Mutations in a minibinder against a bacterial polysaccharide deacetylase family protein

The target is a bacterial polysaccharide deacetylase family protein, or possibly one domain of it, with the sequence: MLFLSHMLLLYPTLAPNSQWLGPVVTRFATDKKELWLTIDDGPADDTHSLLDLFDRRDVRATFFVKGVLAAERPDDIRAIVARGHSVANHSHTHPSATFWCLLPSRIASEIVRCNEVLTTLTGTSPRWFRAPVGHKNLFVHVVLKHARMRLIGWTARGFDAVISDPRHVLGHMLPHVKPRAILVLHQGRAHSLRVIEHVVVALQERGYSFVVPDDDALRNTNR

The starting design is a 64-residue minibinder: MNEFSKQIKAELEKVVDKADDEVEDEVDEQVSHILEVMKDEDTDNPAVRRSLRVMLAFIKSLVA

Predicted starting complex, target first:
Amino acid sequence: MLFLSHMLLLYPTLAPNSQWLGPVVTRFATDKKELWLTIDDGPADDTHSLLDLFDRRDVRATFFVKGVLAAERPDDIRAIVARGHSVANHSHTHPSATFWCLLPSRIASEIVRCNEVLTTLTGTSPRWFRAPVGHKNLFVHVVLKHARMRLIGWTARGFDAVISDPRHVLGHMLPHVKPRAILVLHQGRAHSLRVIEHVVVALQERGYSFVVPDDDALRNTNR
Amino acid sequence: MNEFSKQIKAELEKVVDKADDEVEDEVDEQVSHILEVMKDEDTDNPAVRRSLRVMLAFIKSLVA
């Protein structure tokens, strides 16, 4: 009984797409063969190379950025927006080990401080949040509801935070790729640019295009 | 790699070996989370170690 109740409390906290504690967006609405590419953990040294790749490939993407890195690289944030992409909140310091167990004031600080940086740099308050490693608790949902923000999960991931071979990353993603899929990849690793390029090219060869949805396309999409 | 990290990786291998097709996707996701934390964080930090042990206990419950 006690063991099972502890596991029941841990599942919605540690399972990124679980909606037991509140809504998580894992797909977007479209009637076209479209994907939403999302890039976590930036900005970083590879930001401009990624923007150049996306211009060459006609890709639009969302960058979920860490607040501390955005503050250190304000020109990268401005370039992302100026070149037609969106910027979203990936917490301020990205406490990947402990975010799921932070108290409400620390969770609010992580979200609000990142929002403040991004609002100053872009002129608009972010509407989308993704938690470090996708872990969350009830207080994350309370803070996001108050801020009128959405928690963004994903449909397909390649595990490129730990896997460097582009073929293996693509192999993990492909079974989950279909229209309306939200894809997550990461920047700032030695392999990031190669992996992201490989995935983009392979999916374009399969007839997909890469768009950033309007916020309205995210309502009621978890069916 | 320190001894704690080696122990965690060994436990992850056991979990992966025990996973059947019904839980494989969730096990892969949780293994990736643990490995990402171990790359991102200082694994000599006691708070990080406690969190990794909780995550490991959770993933073990998926194959129990």

All structures and changes in binding described here are computed predictions, and none has been checked by experiment.

The first mutant carries D40E, which lengthens an acidic side chain in the binder's second helix. The starting design is the reference, and because it has no reliable placement on the target, D40 has no contacts to report. Predicted binding is about the same. The mutant's placement is just as uncertain, and the mutation is not kept.

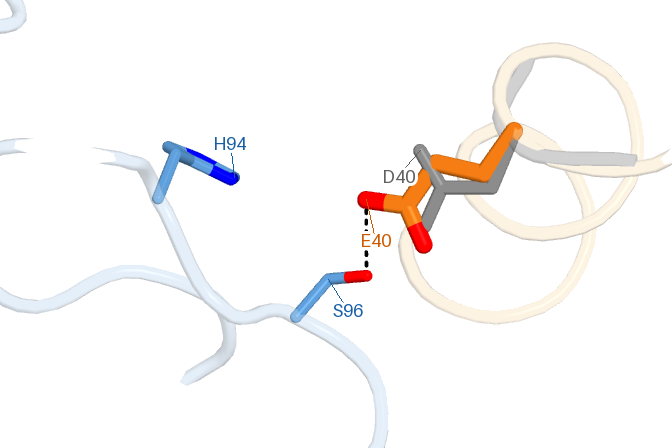
D40E near target H94 and S96, with the old binder superimposed on the mutant's pose, the old side chain in gray, the new one in orange and target residues in blue. Throughout, dashed lines are the polar contacts of just the one model drawn; only those that persist from model to model count as bonds in the text.

L35M replaces a branched hydrophobic side chain in helix 2, also without assignable contacts, with a more flexible one. Predicted affinity is essentially unchanged. The binder still has no defined position on the target, and the reference keeps L35.

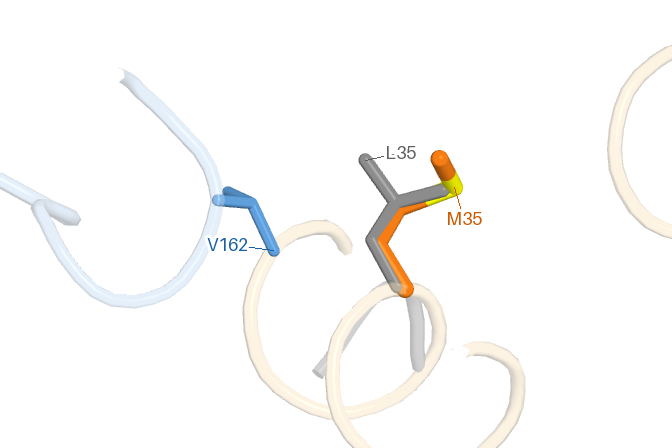
L35M in the binder, shown with target V162.

L35F puts an aromatic ring in place of the same leucine. This mutant is predicted to bind about as well as the reference and is set aside. With no dependable model of either complex, neither methionine nor phenylalanine says much about what position 35 prefers.

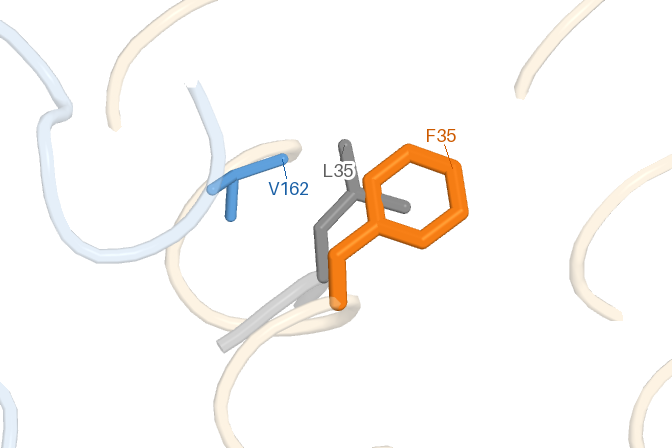
L35F in the binder, shown with target V162.

A47N introduces a polar amide in helix 3, at an alanine with no established target partner. Predicted binding is effectively unchanged. The placement remains unresolved, and the starting design stays the reference.

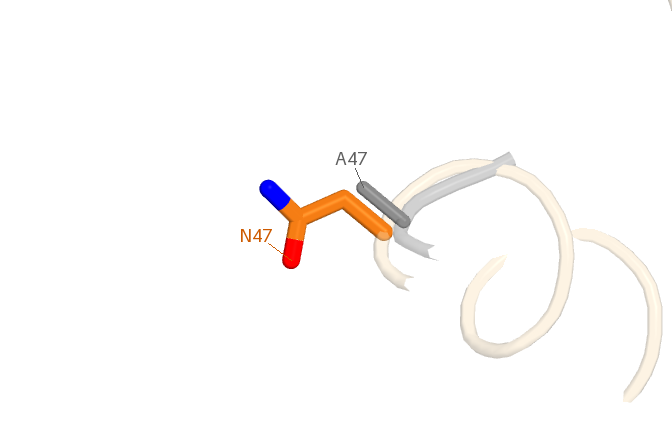
A47N in the binder, with no target residue near enough to be drawn.

D40S removes the charge from the binder's D40, whose surroundings in the complex are unknown, and leaves a small hydroxyl group. The mutation makes no appreciable difference to predicted affinity. No trustworthy interface emerges, and D40 is retained.

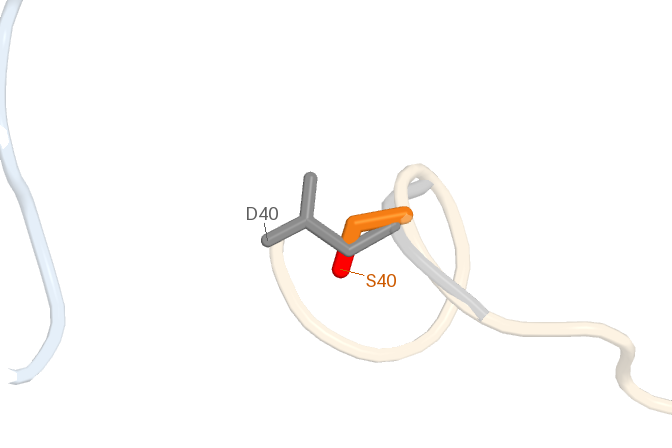
D40S with the old binder superimposed on the mutant's pose and no target residue near enough to be drawn.

H33N exchanges an imidazole ring in helix 2 for a smaller amide. Like the rest of the starting design, H33 has no reliable contacts. The mutant is predicted to bind more tightly and becomes the reference. The binder now takes a defined position, with N33 forming hydrogen bonds to the backbone of target V133 and to target H135 and R157. Asparagine can both donate and accept hydrogen bonds at short reach, so it probably fits among these target loops in a way that the bulkier histidine cannot.

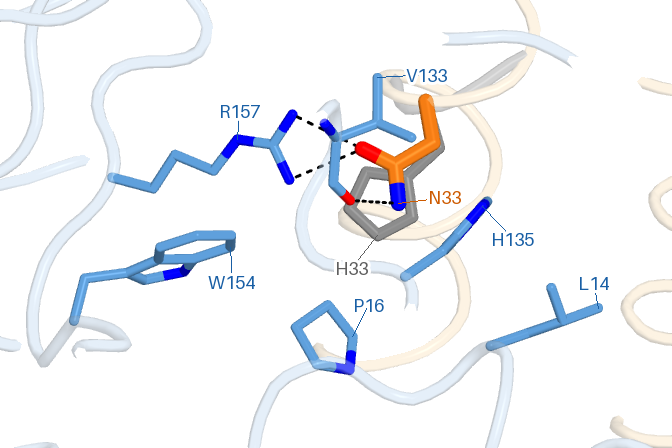
H33N among target L14, P16, V133, H135, W154 and R157.

The next mutant combines K18A, V37I and E41Q. In the reference, K18 in helix 1 makes no consistent contact with the target, while V37 in helix 2 rests against target S96 and A97. E41, in the following loop, hydrogen bonds to the backbone of both those residues and to the S96 side chain, and also lies against A97. Predicted binding is greatly reduced, and the combination is dropped. The binder loses its defined placement. Altering the hydrogen bonds of E41 is a plausible cause, although this mutant cannot separate the three mutations.

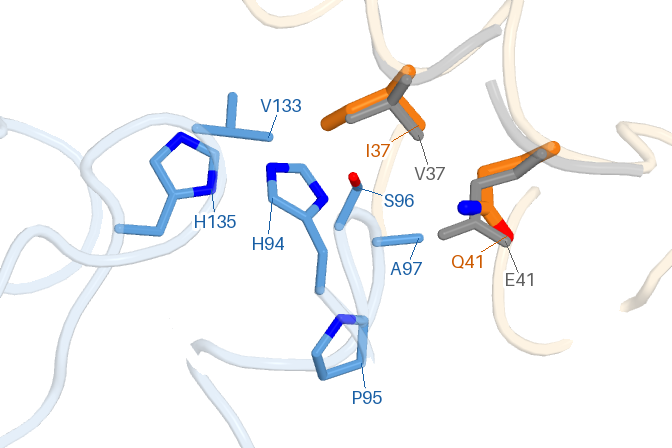
E41Q and V37I beside target H94, P95, S96, A97, V133 and H135.

E26Q neutralizes a glutamate in helix 2 that only grazes target A15. The mutation is predicted to weaken binding, so E26 stays. The mutant can no longer be placed reliably, which the loss of so light a contact does not explain. The charge may matter for longer-range attraction or for the binder's own helix.

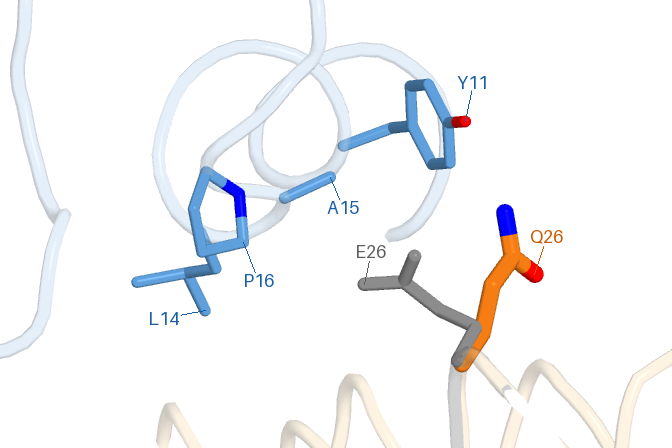
E26Q near target Y11, L14, A15 and P16, with the mutant superimposed on the reference pose.

V37I is now made alone, adding a methyl group to the valine that lies against target S96 and A97. Predicted affinity increases, and I37 joins N33 in the reference. The isoleucine keeps those contacts and reaches target V133 as well. Nearby, binder N33 gains packing against V133 and binder M55 against A97, while binder E36 and S51 lose their packing against V133 and A97, respectively. The larger side chain seems to fill the space between two target loops better. This result also points to E41Q or K18A as the likely liability in the earlier triple mutant, with E41Q the stronger suspect because it sits at the interface.

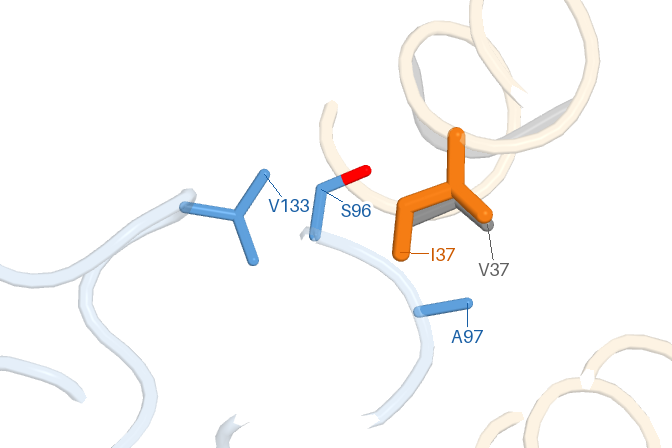
V37I with target S96, A97 and V133.

E22L, N33Y and A47Y are introduced together. Binder E22 lies in a loop with no persistent target contact, and A47 just brushes target T98. N33 hydrogen bonds to target H135, R157 and the V133 backbone, and also packs against V133. This mutant is predicted to bind far more weakly, and none of its mutations is kept. Its position on the target is undefined. A tyrosine ring is unlikely to reproduce the compact hydrogen bonding of N33, though the other two mutations may share the blame.

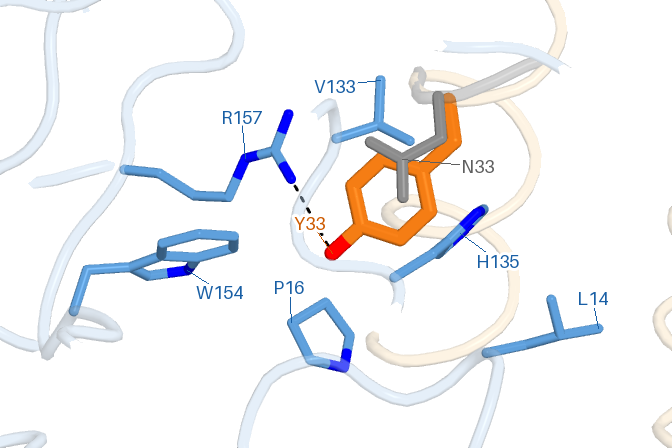
N33Y among target L14, P16, V133, H135, W154 and R157.

M55Q changes a methionine in helix 3, which lies against target A97 and H135, to a polar residue of similar length. The mutation is predicted to strengthen binding and is carried forward into the reference. Q55 now rests against target L14 instead. This exchange of contacts does not by itself account for the gain, but an amide may be more comfortable than a thioether at a partly polar site near target H135.

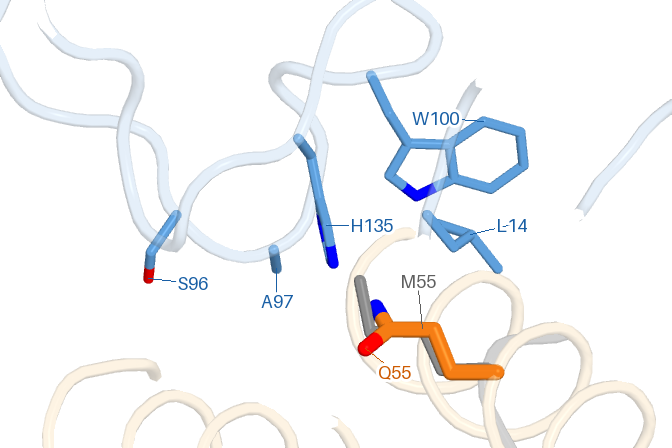
M55Q with target L14, S96, A97, W100 and H135.

E36R reverses a charge in helix 2. Binder E36 forms salt bridges with target R157 and R189 and packs against target V133 and A161, but it also sits close to the like charge of target D41. The mutant is predicted to bind worse, and the reference stands. R36 does form a salt bridge with D41 and hydrogen bonds to target H94 and H186, and it keeps the packing at this position, while binder F58 gains a contact with target M7. However, the original salt bridges are gone, and the new positive charge lies near target K66 and R189. Binder E29 also loses its hydrogen bond to target W154, and binder N33 and I37 no longer pack against V133. Repulsion and the disturbance of neighboring contacts probably outweigh the new interactions.

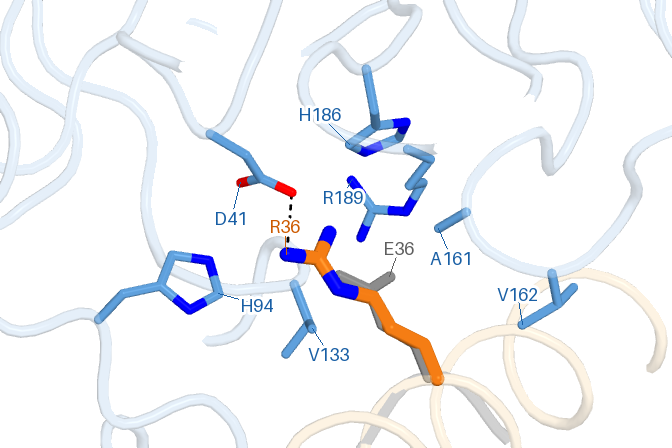
E36R among target D41, H94, V133, A161, V162, H186 and R189.

S32G, E36Q and D40E alter successive turns of helix 2. In the reference, S32 lies against target F159, E36 pairs with target R157 and R189 while sitting near target D41, and D40 makes only marginal contact with R189. Predicted binding is improved, and all three mutations enter the reference. Q36 still packs against target V133 and A161 and hydrogen bonds to R157, without placing a negative charge beside D41. E40 forms a salt bridge with R189 and a hydrogen bond to target S96, although it is itself close to D41. G32 only skims target R157, F159 and V162.

Elsewhere in this mutant, binder E29 gains a backbone hydrogen bond to target R157, binder K39 meets target V162 and binder Q55 meets target H135, while binder D28 loses contact with target F159. One reading is that Q36 and E40 divide the two target arginines between them while glycine lets the helix settle closer, but no single mutation can be credited. D40E alone made no difference earlier, though in a binder that had no defined interface.

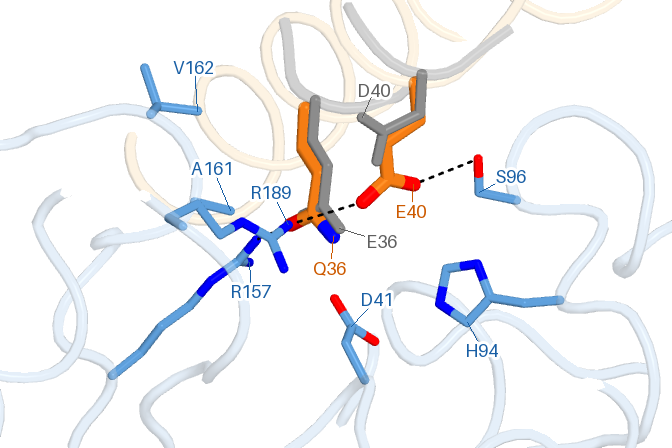
E36Q and D40E with target D41, H94, S96, R157, A161, V162 and R189.

N33D swaps the binder's amide for a carboxylate of nearly the same shape. N33 packs against target V133 and hydrogen bonds to its backbone and to target H135 and R157. Predicted affinity decreases sharply, so N33 is retained. D33 packs against V133 and H135, keeps the H135 hydrogen bond and forms a salt bridge with R157, but the bond to the V133 backbone disappears. Binder E26, E29 and Q36 lose packing against target A15, W154 and V133, respectively, while binder E41 and S51 gain it against target S96 and A97. The likely explanation is that aspartate cannot donate a hydrogen bond to a backbone carbonyl, and a salt bridge does not make up for enclosing a charge there.

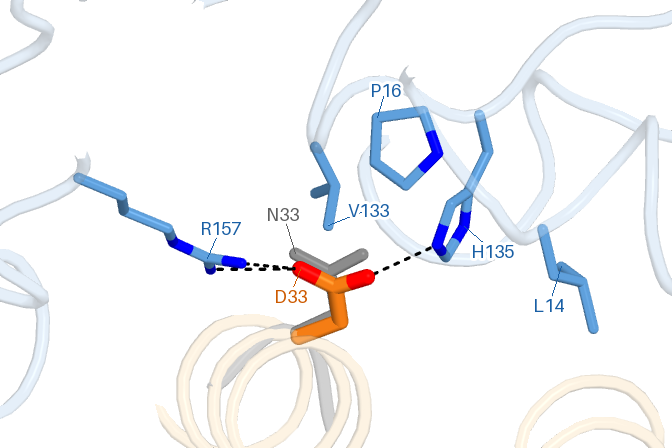
N33D among target L14, P16, V133, H135 and R157.

N33H, Q36E and Q55M return three binder positions to their starting residues. In the reference, N33 bonds to target V133, H135 and R157, Q36 contacts target V133, A161 and R157, and Q55 lies against target L14 and H135. The mutant is predicted to bind much worse and is discarded. It has no reliable placement even with G32, I37 and E40 present. This agrees with a central role for N33, although the three reversions cannot be told apart here.

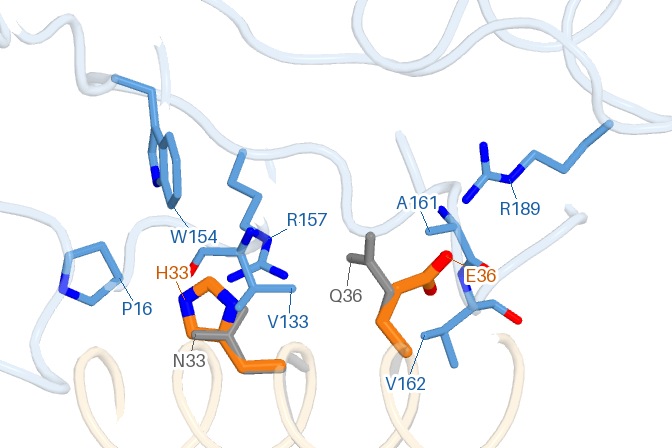
N33H and Q36E near target P16, V133, W154, R157, A161, V162 and R189, with the mutant superimposed on the reference pose.

The best design overall carries S32G, H33N, E36Q, V37I, D40E and M55Q. It has a well-defined modeled interface and is predicted to bind far more tightly than the starting design.

Its sequence is: MNEFSKQIKAELEKVVDKADDEVEDEVDEQVGNILQIMKEEDTDNPAVRRSLRVQLAFIKSLVA

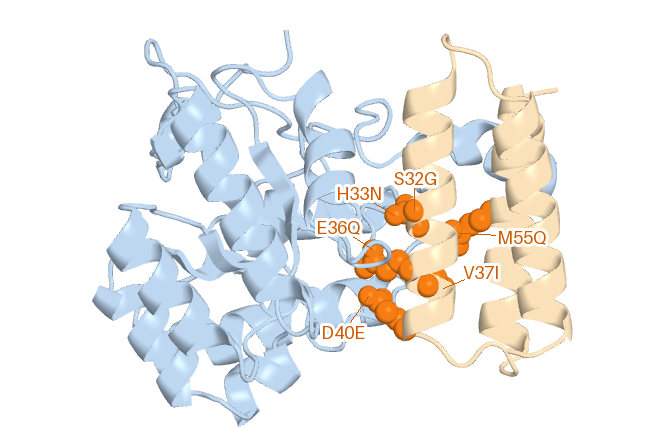
The whole final complex, with the target in pale blue, the binder in pale orange and the side chains that differ from the start as orange spheres.

The predictions favor a binder that lays helix 2 across the target's loops, with asparagine at position 33 bonding to target H135, R157 and the V133 backbone. Isoleucine is preferred to valine at binder position 37, where it spans target S96, A97 and V133, and glutamine is preferred to methionine at 55, beside target L14 and H135. Glycine at 32, glutamine at 36 and glutamate at 40 are favored as a set, with the latter two engaging target R157 and R189. Binder E26 is worth keeping, as probably is E41, which bonds to the backbone of target S96 and A97.

Other parts of the modeled interface were never mutated, so their preferences remain open. Binder E29 engages target W154 and R157, Q30 bonds to the backbone of target L14, and S51 bonds to target A97 and W100. Binder V54 and F58 cover a hydrophobic patch formed by target L10, Y11, L14 and W100, while binder K39 lies against target V162. Binder L35 also touches V162, but was varied only before the interface was defined.

The predictions argue against aspartate or histidine at binder position 33, and probably tyrosine too. They also disfavor glutamine at 26 and arginine at 36, and suggest caution in neutralizing E41. A new salt bridge is not enough reason to accept a mutation on this surface, since both D33 and R36 form one and both reduce predicted binding.